# Substitutions in a minibinder against a DUF2470 domain-containing protein

The target is a DUF2470 domain-containing protein from Mesangiospermae.

Target sequence: MWVIPSEYSDAEPDPLRNFAESIVEEMNSKHAEDVHRIYSIYVESDFQATDVKMIWVDRLGFDLHVHSGEGTFAARIPFAREVSDEKGVKSSFNMMSHHAWEVEKSYAAPEFEKVELLKKVR

Starting binder sequence: NLEKLDIEDYEVLRKEGDFISLVIITKDGDEIYVLADEEEGEIYFSKFYEELYEDNKDEVRELIEELLQ

Structure prediction before any mutation:
Amino acid sequence: MWVIPSEYSDAEPDPLRNFAESIVEEMNSKHAEDVHRIYSIYVESDFQATDVKMIWVDRLGFDLHVHSGEGTFAARIPFAREVSDEKGVKSSFNMMSHHAWEVEKSYAAPEFEKVELLKKVR
Amino acid sequence: NLEKLDIEDYEVLRKEGDFISLVIITKDGDEIYVLADEEEGEIYFSKFYEELYEDNKDEVRELIEELLQ
């Protein structure tokens, strides 16, 4: 069996892999309102979500599952820059959550590019 | 149990009307995002830190006002 180098799945381990599950759990349990707000502000969407869960995080961004009356959708939101440790992830979520809150309350205009793609997962 | 805001530095991110957005950098290297509403006289902390500093909002307001003079 041959593997094309550009499709390698054996790249160096993600620096967050040992923290990803606990980060996701904390975000969903203690910061659910912020997760929902991040979806509402950062994702281009034509429907209202009934629930939003973070499902994974890595050095480049995070994945959300967005539940609605029309099904469950996935969205991938990139960090503004690559993060390399748990403190960097916390800083990025803190910045994004606060900025999203400012936009939601009309204290600031959006200074980011919205994610346009939601993929139905069921 | 960290109840005290130990400020190392701050940066004003923007001023729009009666709102001042800033980040406070603690001596431990934490970044605390703050929106000060001058019209309402209110200070909003980022949600990640709100519970840690709720009892210190008045002290933080005074510090921010002093720093921004």

Every structure and change in binding described here is a computed prediction, not a measurement.

## Trial 1: F19Y

When F19Y is modeled, the complex is stabilized, and the variant becomes the incumbent. F19, on the binder's second strand, rests against target Y107. Tyrosine keeps that aromatic contact and adds a hydroxyl that hydrogen-bonds to target E102, which likely explains the gain. Nearby, binder S21 and L35 pick up contacts with target H98, and binder D37 bonds to Y107, while the binder's S46 and F48 lose some packing.

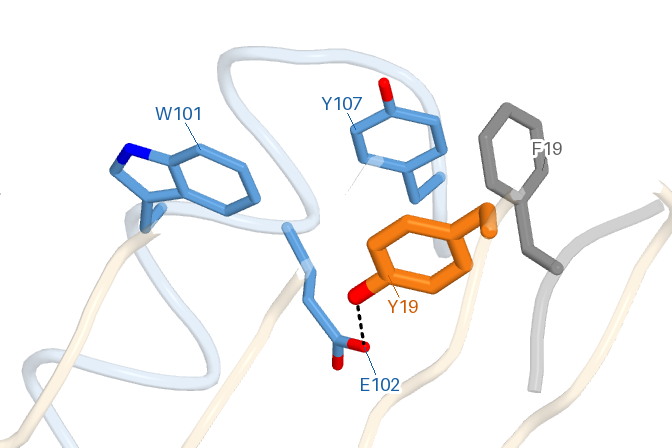
F19Y near target W101, E102 and Y107, with the old side chain gray, the new one orange and target residues blue. Dashes in these pictures mark polar contacts in a single prediction; the text counts only contacts that most of the models share.

## Trial 2: R14Y

R14Y is predicted to be unfavorable and is dropped. On the binder's first strand, R14 forms a salt bridge with target E102, whereas the uncharged tyrosine finds no lasting partner. The binder moves on the target, and its Y19 loses the hydrogen bond to E102. The arginine's charge appears to help hold this edge in place.

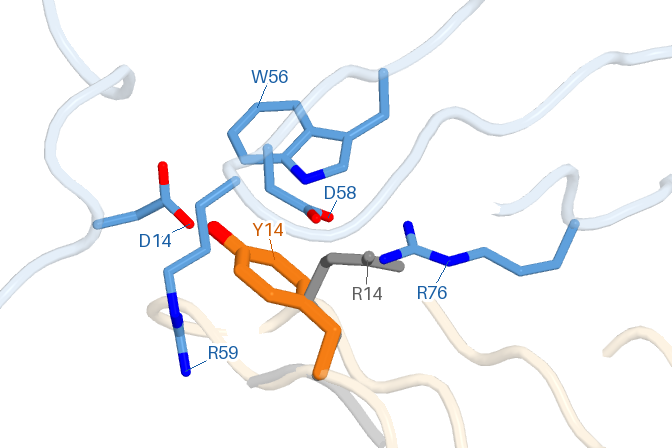
R14Y with target D14, W56, D58, R59 and R76, the old binder laid onto the new pose.

## Trial 3: E31D

The predicted interaction is essentially unaffected by E31D, so the incumbent stays. Binder E31, on the third strand, hydrogen-bonds to target S91. Aspartate is one methylene shorter but makes the same bond, suggesting some latitude in length.

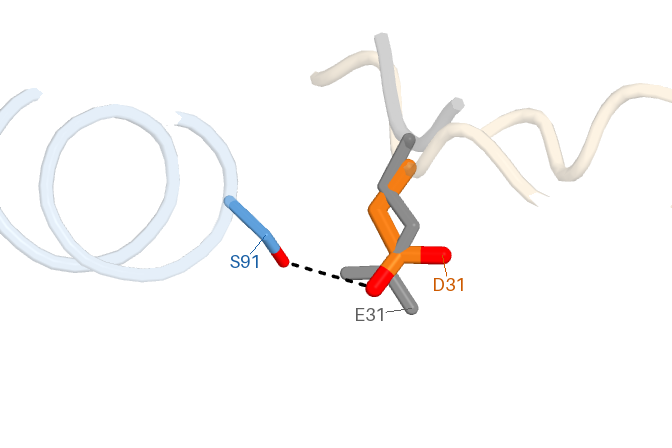
E31D beside target S91.

## Trial 4: E31L

E31L is predicted to impair binding severely and is discarded. Leucine cannot accept a hydrogen bond from target S91, and the variant has no reliable placement on the target. Since glutamate and aspartate both serve, the polar tip seems to be what matters.

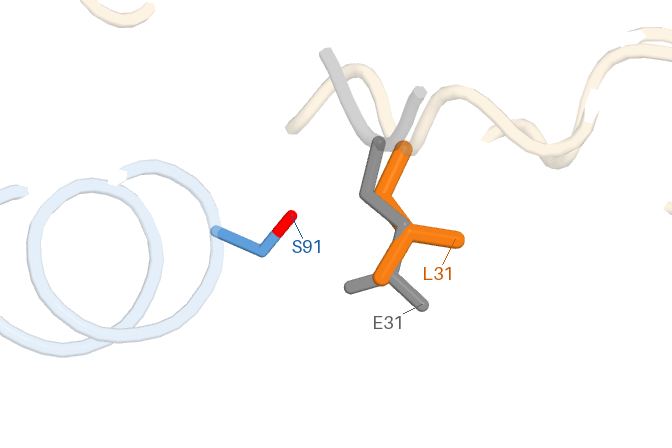
E31L beside target S91.

## Trial 5: S21Y, D37L and S46F

Should S21Y, D37L and S46F be adopted together, the target is expected to be held far more weakly, so none is kept. In the incumbent, S21 hydrogen-bonds to target H98 and E102, D37 bonds to target Y107, and S46 sits against target N94. Bulkier, more hydrophobic residues replace these small polar ones, and no dependable complex emerges. Crowding and lost hydrogen bonds are both plausible, but the blame cannot be assigned to any one substitution.

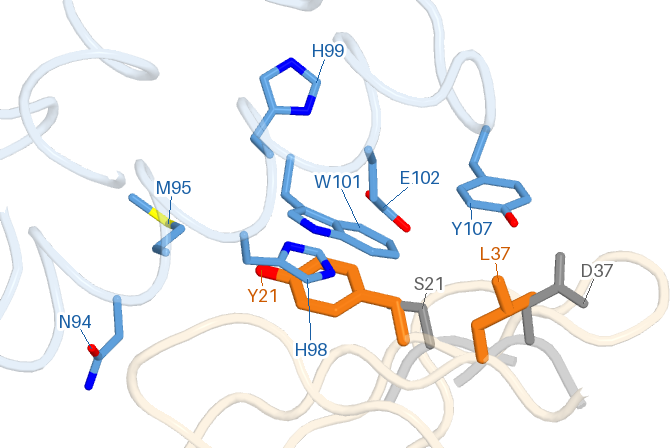
S21Y and D37L with target N94, M95, H98, H99, W101, E102 and Y107, the variant laid onto the earlier design's pose.

## Trial 6: S21T

Modeling S21T greatly destabilizes the complex, and serine stays. Threonine retains the hydroxyl that binder S21, on the second strand, offers to target H98 and E102, yet the variant cannot be placed with confidence. The added methyl may crowd the site or turn the hydroxyl away from its partners.

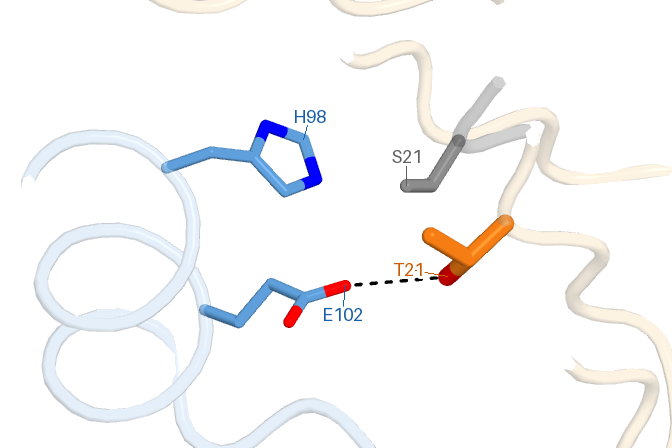
S21T beside target H98 and E102.

## Trial 7: Y44S

Y44S has almost no predicted effect and is not adopted. Y44, on the binder's fourth strand, lies across target S97, H98 and W101, and serine gives up all of that contact. Evidently a ring can cover a good deal of surface while adding little to predicted binding.

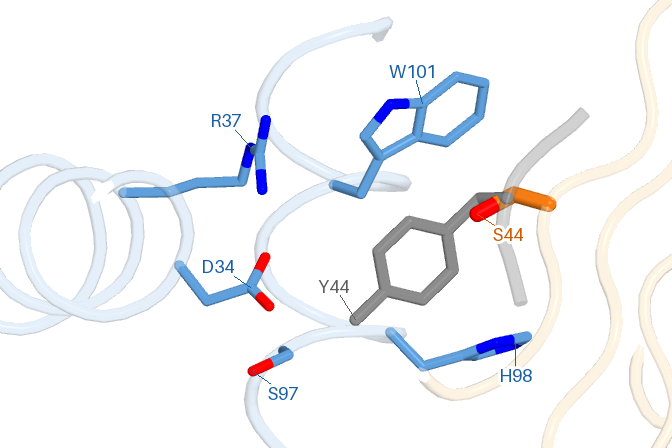
Y44S with target D34, R37, S97, H98 and W101.

## Trial 8: K47S

The predicted interaction benefits from K47S, which joins F19Y in the incumbent. K47, in the loop after the binder's fourth strand, simply leans against target H31. Serine hydrogen-bonds to both H31 and D34 of the target. A short side chain with a well-placed hydroxyl apparently suits this polar patch better than a long, flexible one.

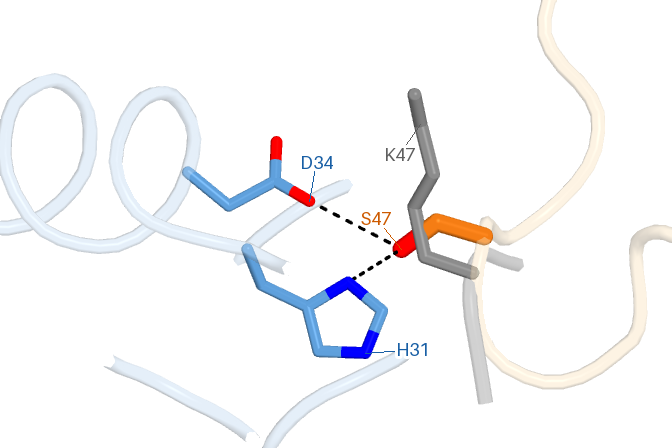
K47S beside target H31 and D34.

## Trial 9: D30E, E31D and Y44F

Together, D30E, E31D and Y44F are expected to impair binding, and the set is dropped. Lengthening binder D30 moves its salt bridge from target K87 to K90, while binder D31 keeps the bond to target S91. Binder F44 still touches target W101 but leaves S97 and H98. E31D alone is neutral and position 44 tolerates serine, which makes D30E a suspect, though this trial does not isolate it.

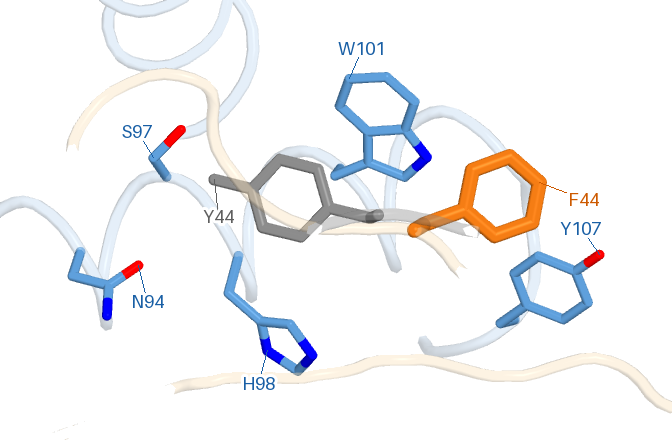
Y44F with target N94, S97, H98, W101 and Y107.

## Trial 10: V34I

With V34I, the target is expected to be held more weakly, so the incumbent keeps valine. Either residue at this position on the binder's third strand only grazes target H98. The contacts do not explain the loss.

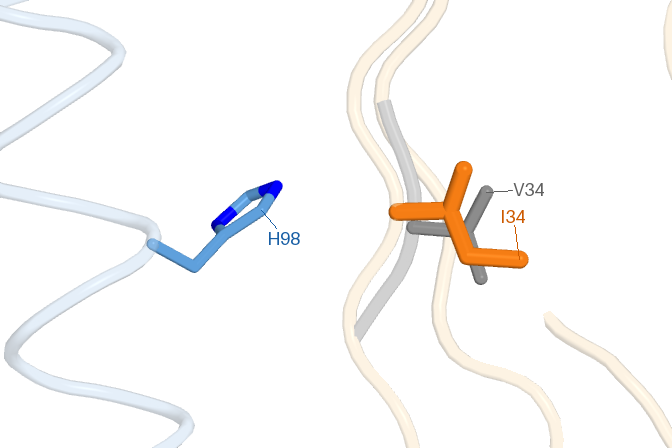
V34I near target H98.

## Trial 11: L35I

When L35I is modeled, the complex is strongly destabilized, and the substitution is rejected. L35, on the binder's third strand, nestles among target H98, W101, E102 and Y107. Isoleucine keeps all but Y107, though that loss need not be the cause. It also branches right next to the backbone, a shape that may fit poorly against the target's helix.

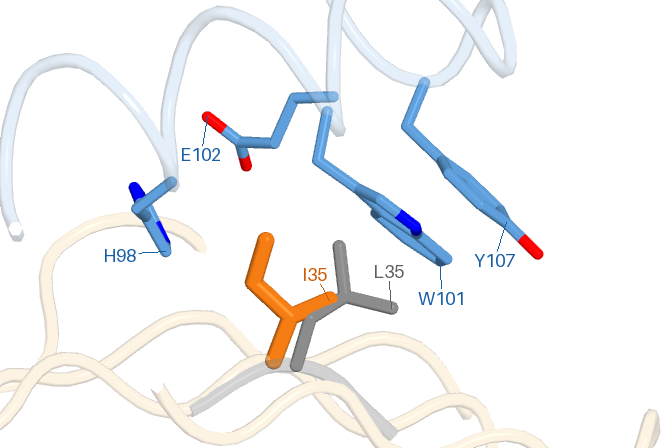
L35I among target H98, W101, E102 and Y107.

## Trial 12: S47D

S47D is computed to be highly unfavorable, and S47 remains. The binder's serine hydrogen-bonds to target H31 and D34, whereas the aspartate variant yields no trustworthy arrangement. A likely reason is that it replaces a hydrogen-bond donor with a negative charge beside the already negative D34.

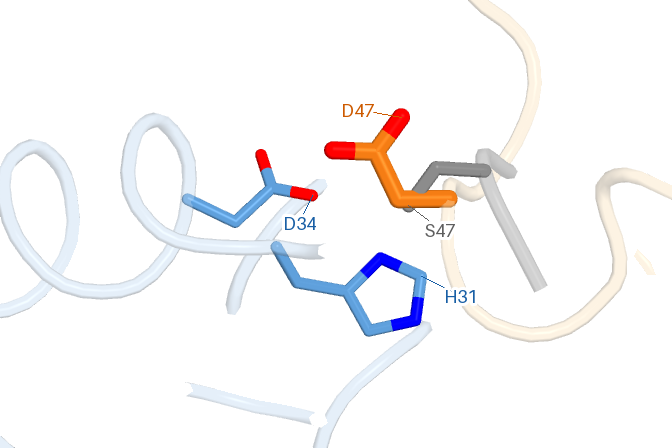
S47D beside target H31 and D34.

## Trial 13: D37E

The predicted interaction suffers badly with D37E, which is set aside. D37, on the binder's third strand, touches and hydrogen-bonds to target Y107, but glutamate makes no persistent contact. The binder is displaced: its R14 and E16 now meet Y107, while its D28, E31 and Y33 lose contacts with target K87, S91 and N94, respectively. The charge is unchanged, so side-chain length seems to matter much more here than at binder position 31.

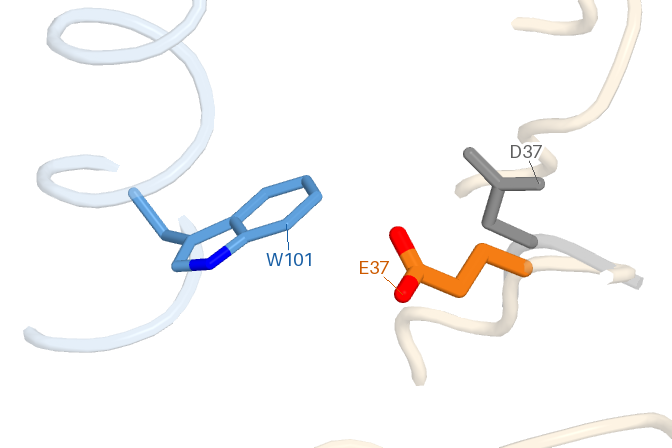
D37E with target W101, the old binder laid onto the new pose.

## Trial 14: L35N

L35N is predicted to improve binding, and it enters the incumbent alongside F19Y and K47S. Binder N35 still lies against target H98 and W101, and its amide hydrogen-bonds to the side chain and backbone of H98. Like isoleucine, it leaves target Y107, so that contact alone cannot account for the L35I result. Asparagine branches at the same carbon as leucine, and it may preserve the fit while satisfying polar groups that leucine cannot.

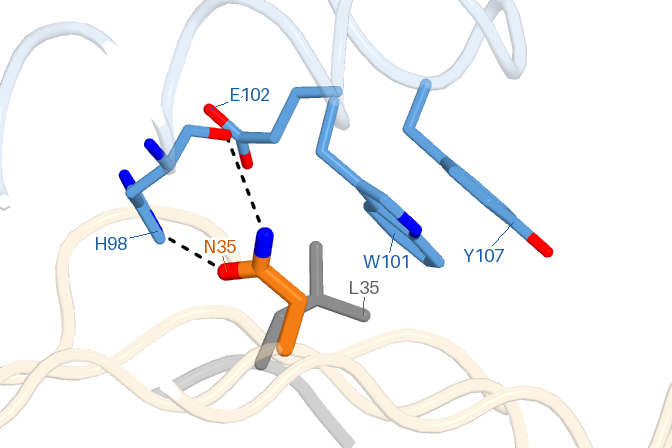
L35N among target H98, W101, E102 and Y107.

## Trial 15: D6E, E31D and V34I

Should D6E, E31D and V34I be adopted together, the target is predicted to be held more tightly, and all three pass into the incumbent. Binder D31 keeps the bond to target S91 and adds a backbone hydrogen bond to N94, while binder S21 and N35 each lose a contact with target H98. Neither binder position 6, in a loop, nor position 34 engages the target consistently before or after. On earlier incumbents E31D alone is neutral and V34I alone unfavorable, and D6E has no trial of its own, so the gain can only be credited to the combination.

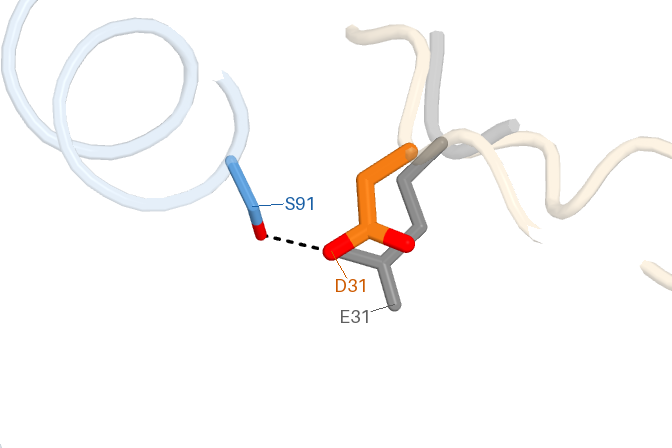
E31D beside target S91.

## Trial 16: D28W

In the model, D28W leaves the stability of the complex about the same, and it is not retained. D28, in a binder loop, bonds to target K87 through a backbone hydrogen bond. Tryptophan only brushes K87, but neighboring binder G29 takes over the backbone bond, which may be why the change costs so little.

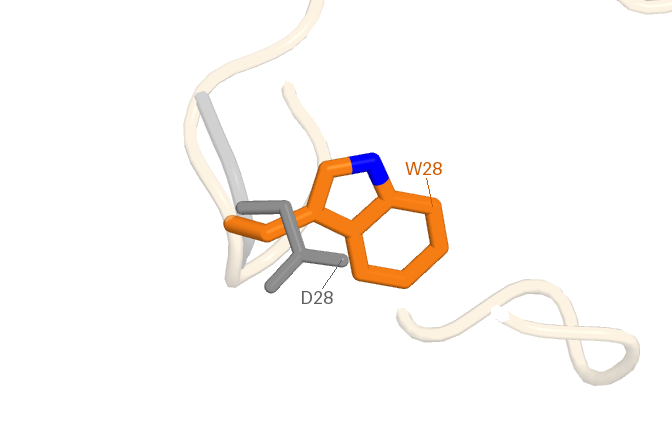
D28W, with no target residue close enough to be drawn.

## Trial 17: S46A

S46A is predicted to be very unfavorable and is left out. Serine and alanine at this binder loop position both sit against target N94, so the main differences lie elsewhere. Binder S47 and F48 lose contacts with target H31, and binder D31 loses its backbone bond to N94, despite new contacts with target H98 and D34. The serine hydroxyl may help shape the loop for its neighbors.

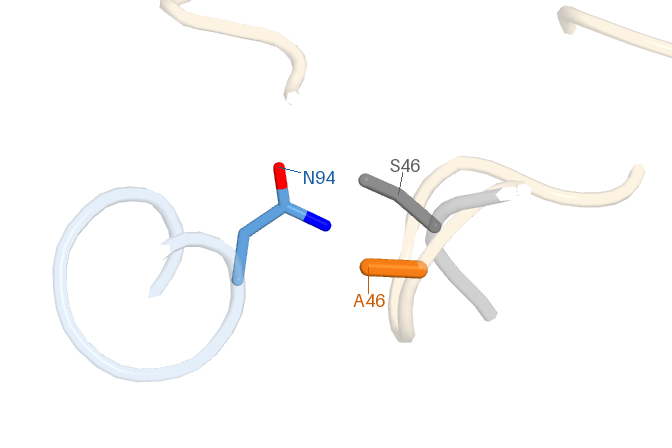
S46A beside target N94.

## Trial 18: E50K

The predicted interaction is largely unaffected by E50K, and the incumbent stands. Position 50, in the binder's first helix, has no regular target partner with either charge, which probably explains the tolerance. Elsewhere, binder Y44 gains a hydrogen bond to target D34 and binder S46 slips off target N94.

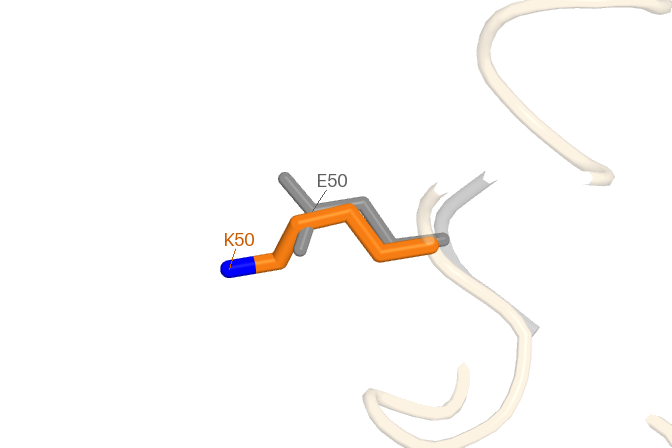
E50K, with no target residue close enough to be drawn.

## Trial 19: S21G

S21G is expected to weaken binding a great deal and is not kept. Binder S21 hydrogen-bonds to target E102, whereas glycine scarcely reaches E102 or H98. Binder D31 also loses its backbone bond to target N94, and new contacts from binder N35, Y44 and S46 do not appear to compensate. Taken with S21T, this suggests that the site needs a hydroxyl and has little room for more; glycine may also loosen the strand.

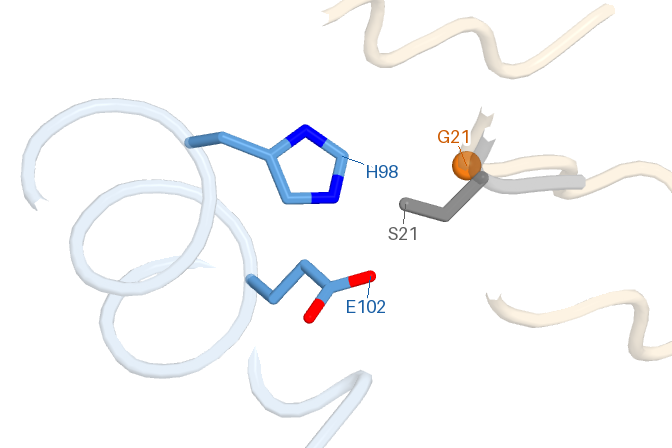
S21G near target H98 and E102.

## The final design

The best design overall is the incumbent from trial 15, carrying D6E, F19Y, E31D, V34I, L35N and K47S. It is predicted to bind far better than the starting binder, with a confidently modeled interface.

Final binder sequence: NLEKLEIEDYEVLRKEGDYISLVIITKDGDDIYINADEEEGEIYFSSFYEELYEDNKDEVRELIEELLQ

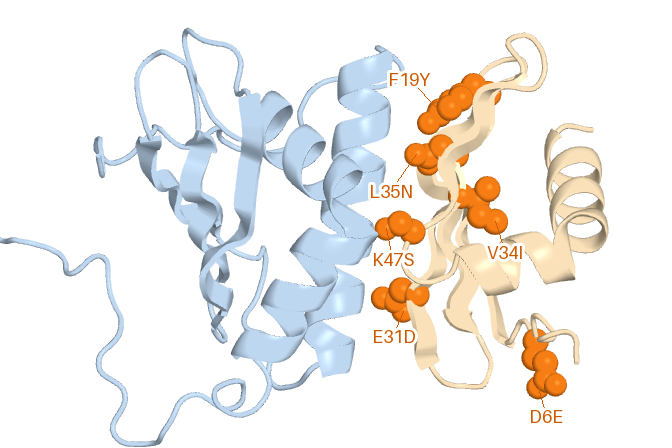
The final complex, with the target pale blue, the binder pale orange and the side chains that differ from the start as orange spheres.

## What this target wants from a binder

The predictions favor a binder that lays its strands along the target's helix from K87 to K105, with precisely sized polar side chains. Around target E102, they favor arginine at binder position 14 for a salt bridge, tyrosine at 19 for a hydrogen bond and ring contact with target W101 and Y107, and serine at 21. Asparagine at 35 suits target H98, and aspartate at 37 suits target Y107.

Toward the other end of that helix, binder position 31 does well with either acidic residue facing target S91, and D30 pairs with target K87. In the binder's loop, serine is favored at 46 beside target N94 and at 47 beside target H31 and D34. Binder Y33 and F48 supply aromatic packing, though no trial tests them. Positions 28, 44 and 50 tolerate drastic single changes without predicted gain.

The predictions argue against removing the charge at 14, putting leucine at 31, stripping the hydroxyl from 21 or 46, and placing an acid at 47. They also warn against trusting conservative-looking substitutions: S21T, L35I and D37E are each predicted to cost a great deal, so shape and reach appear to matter here as much as chemical class.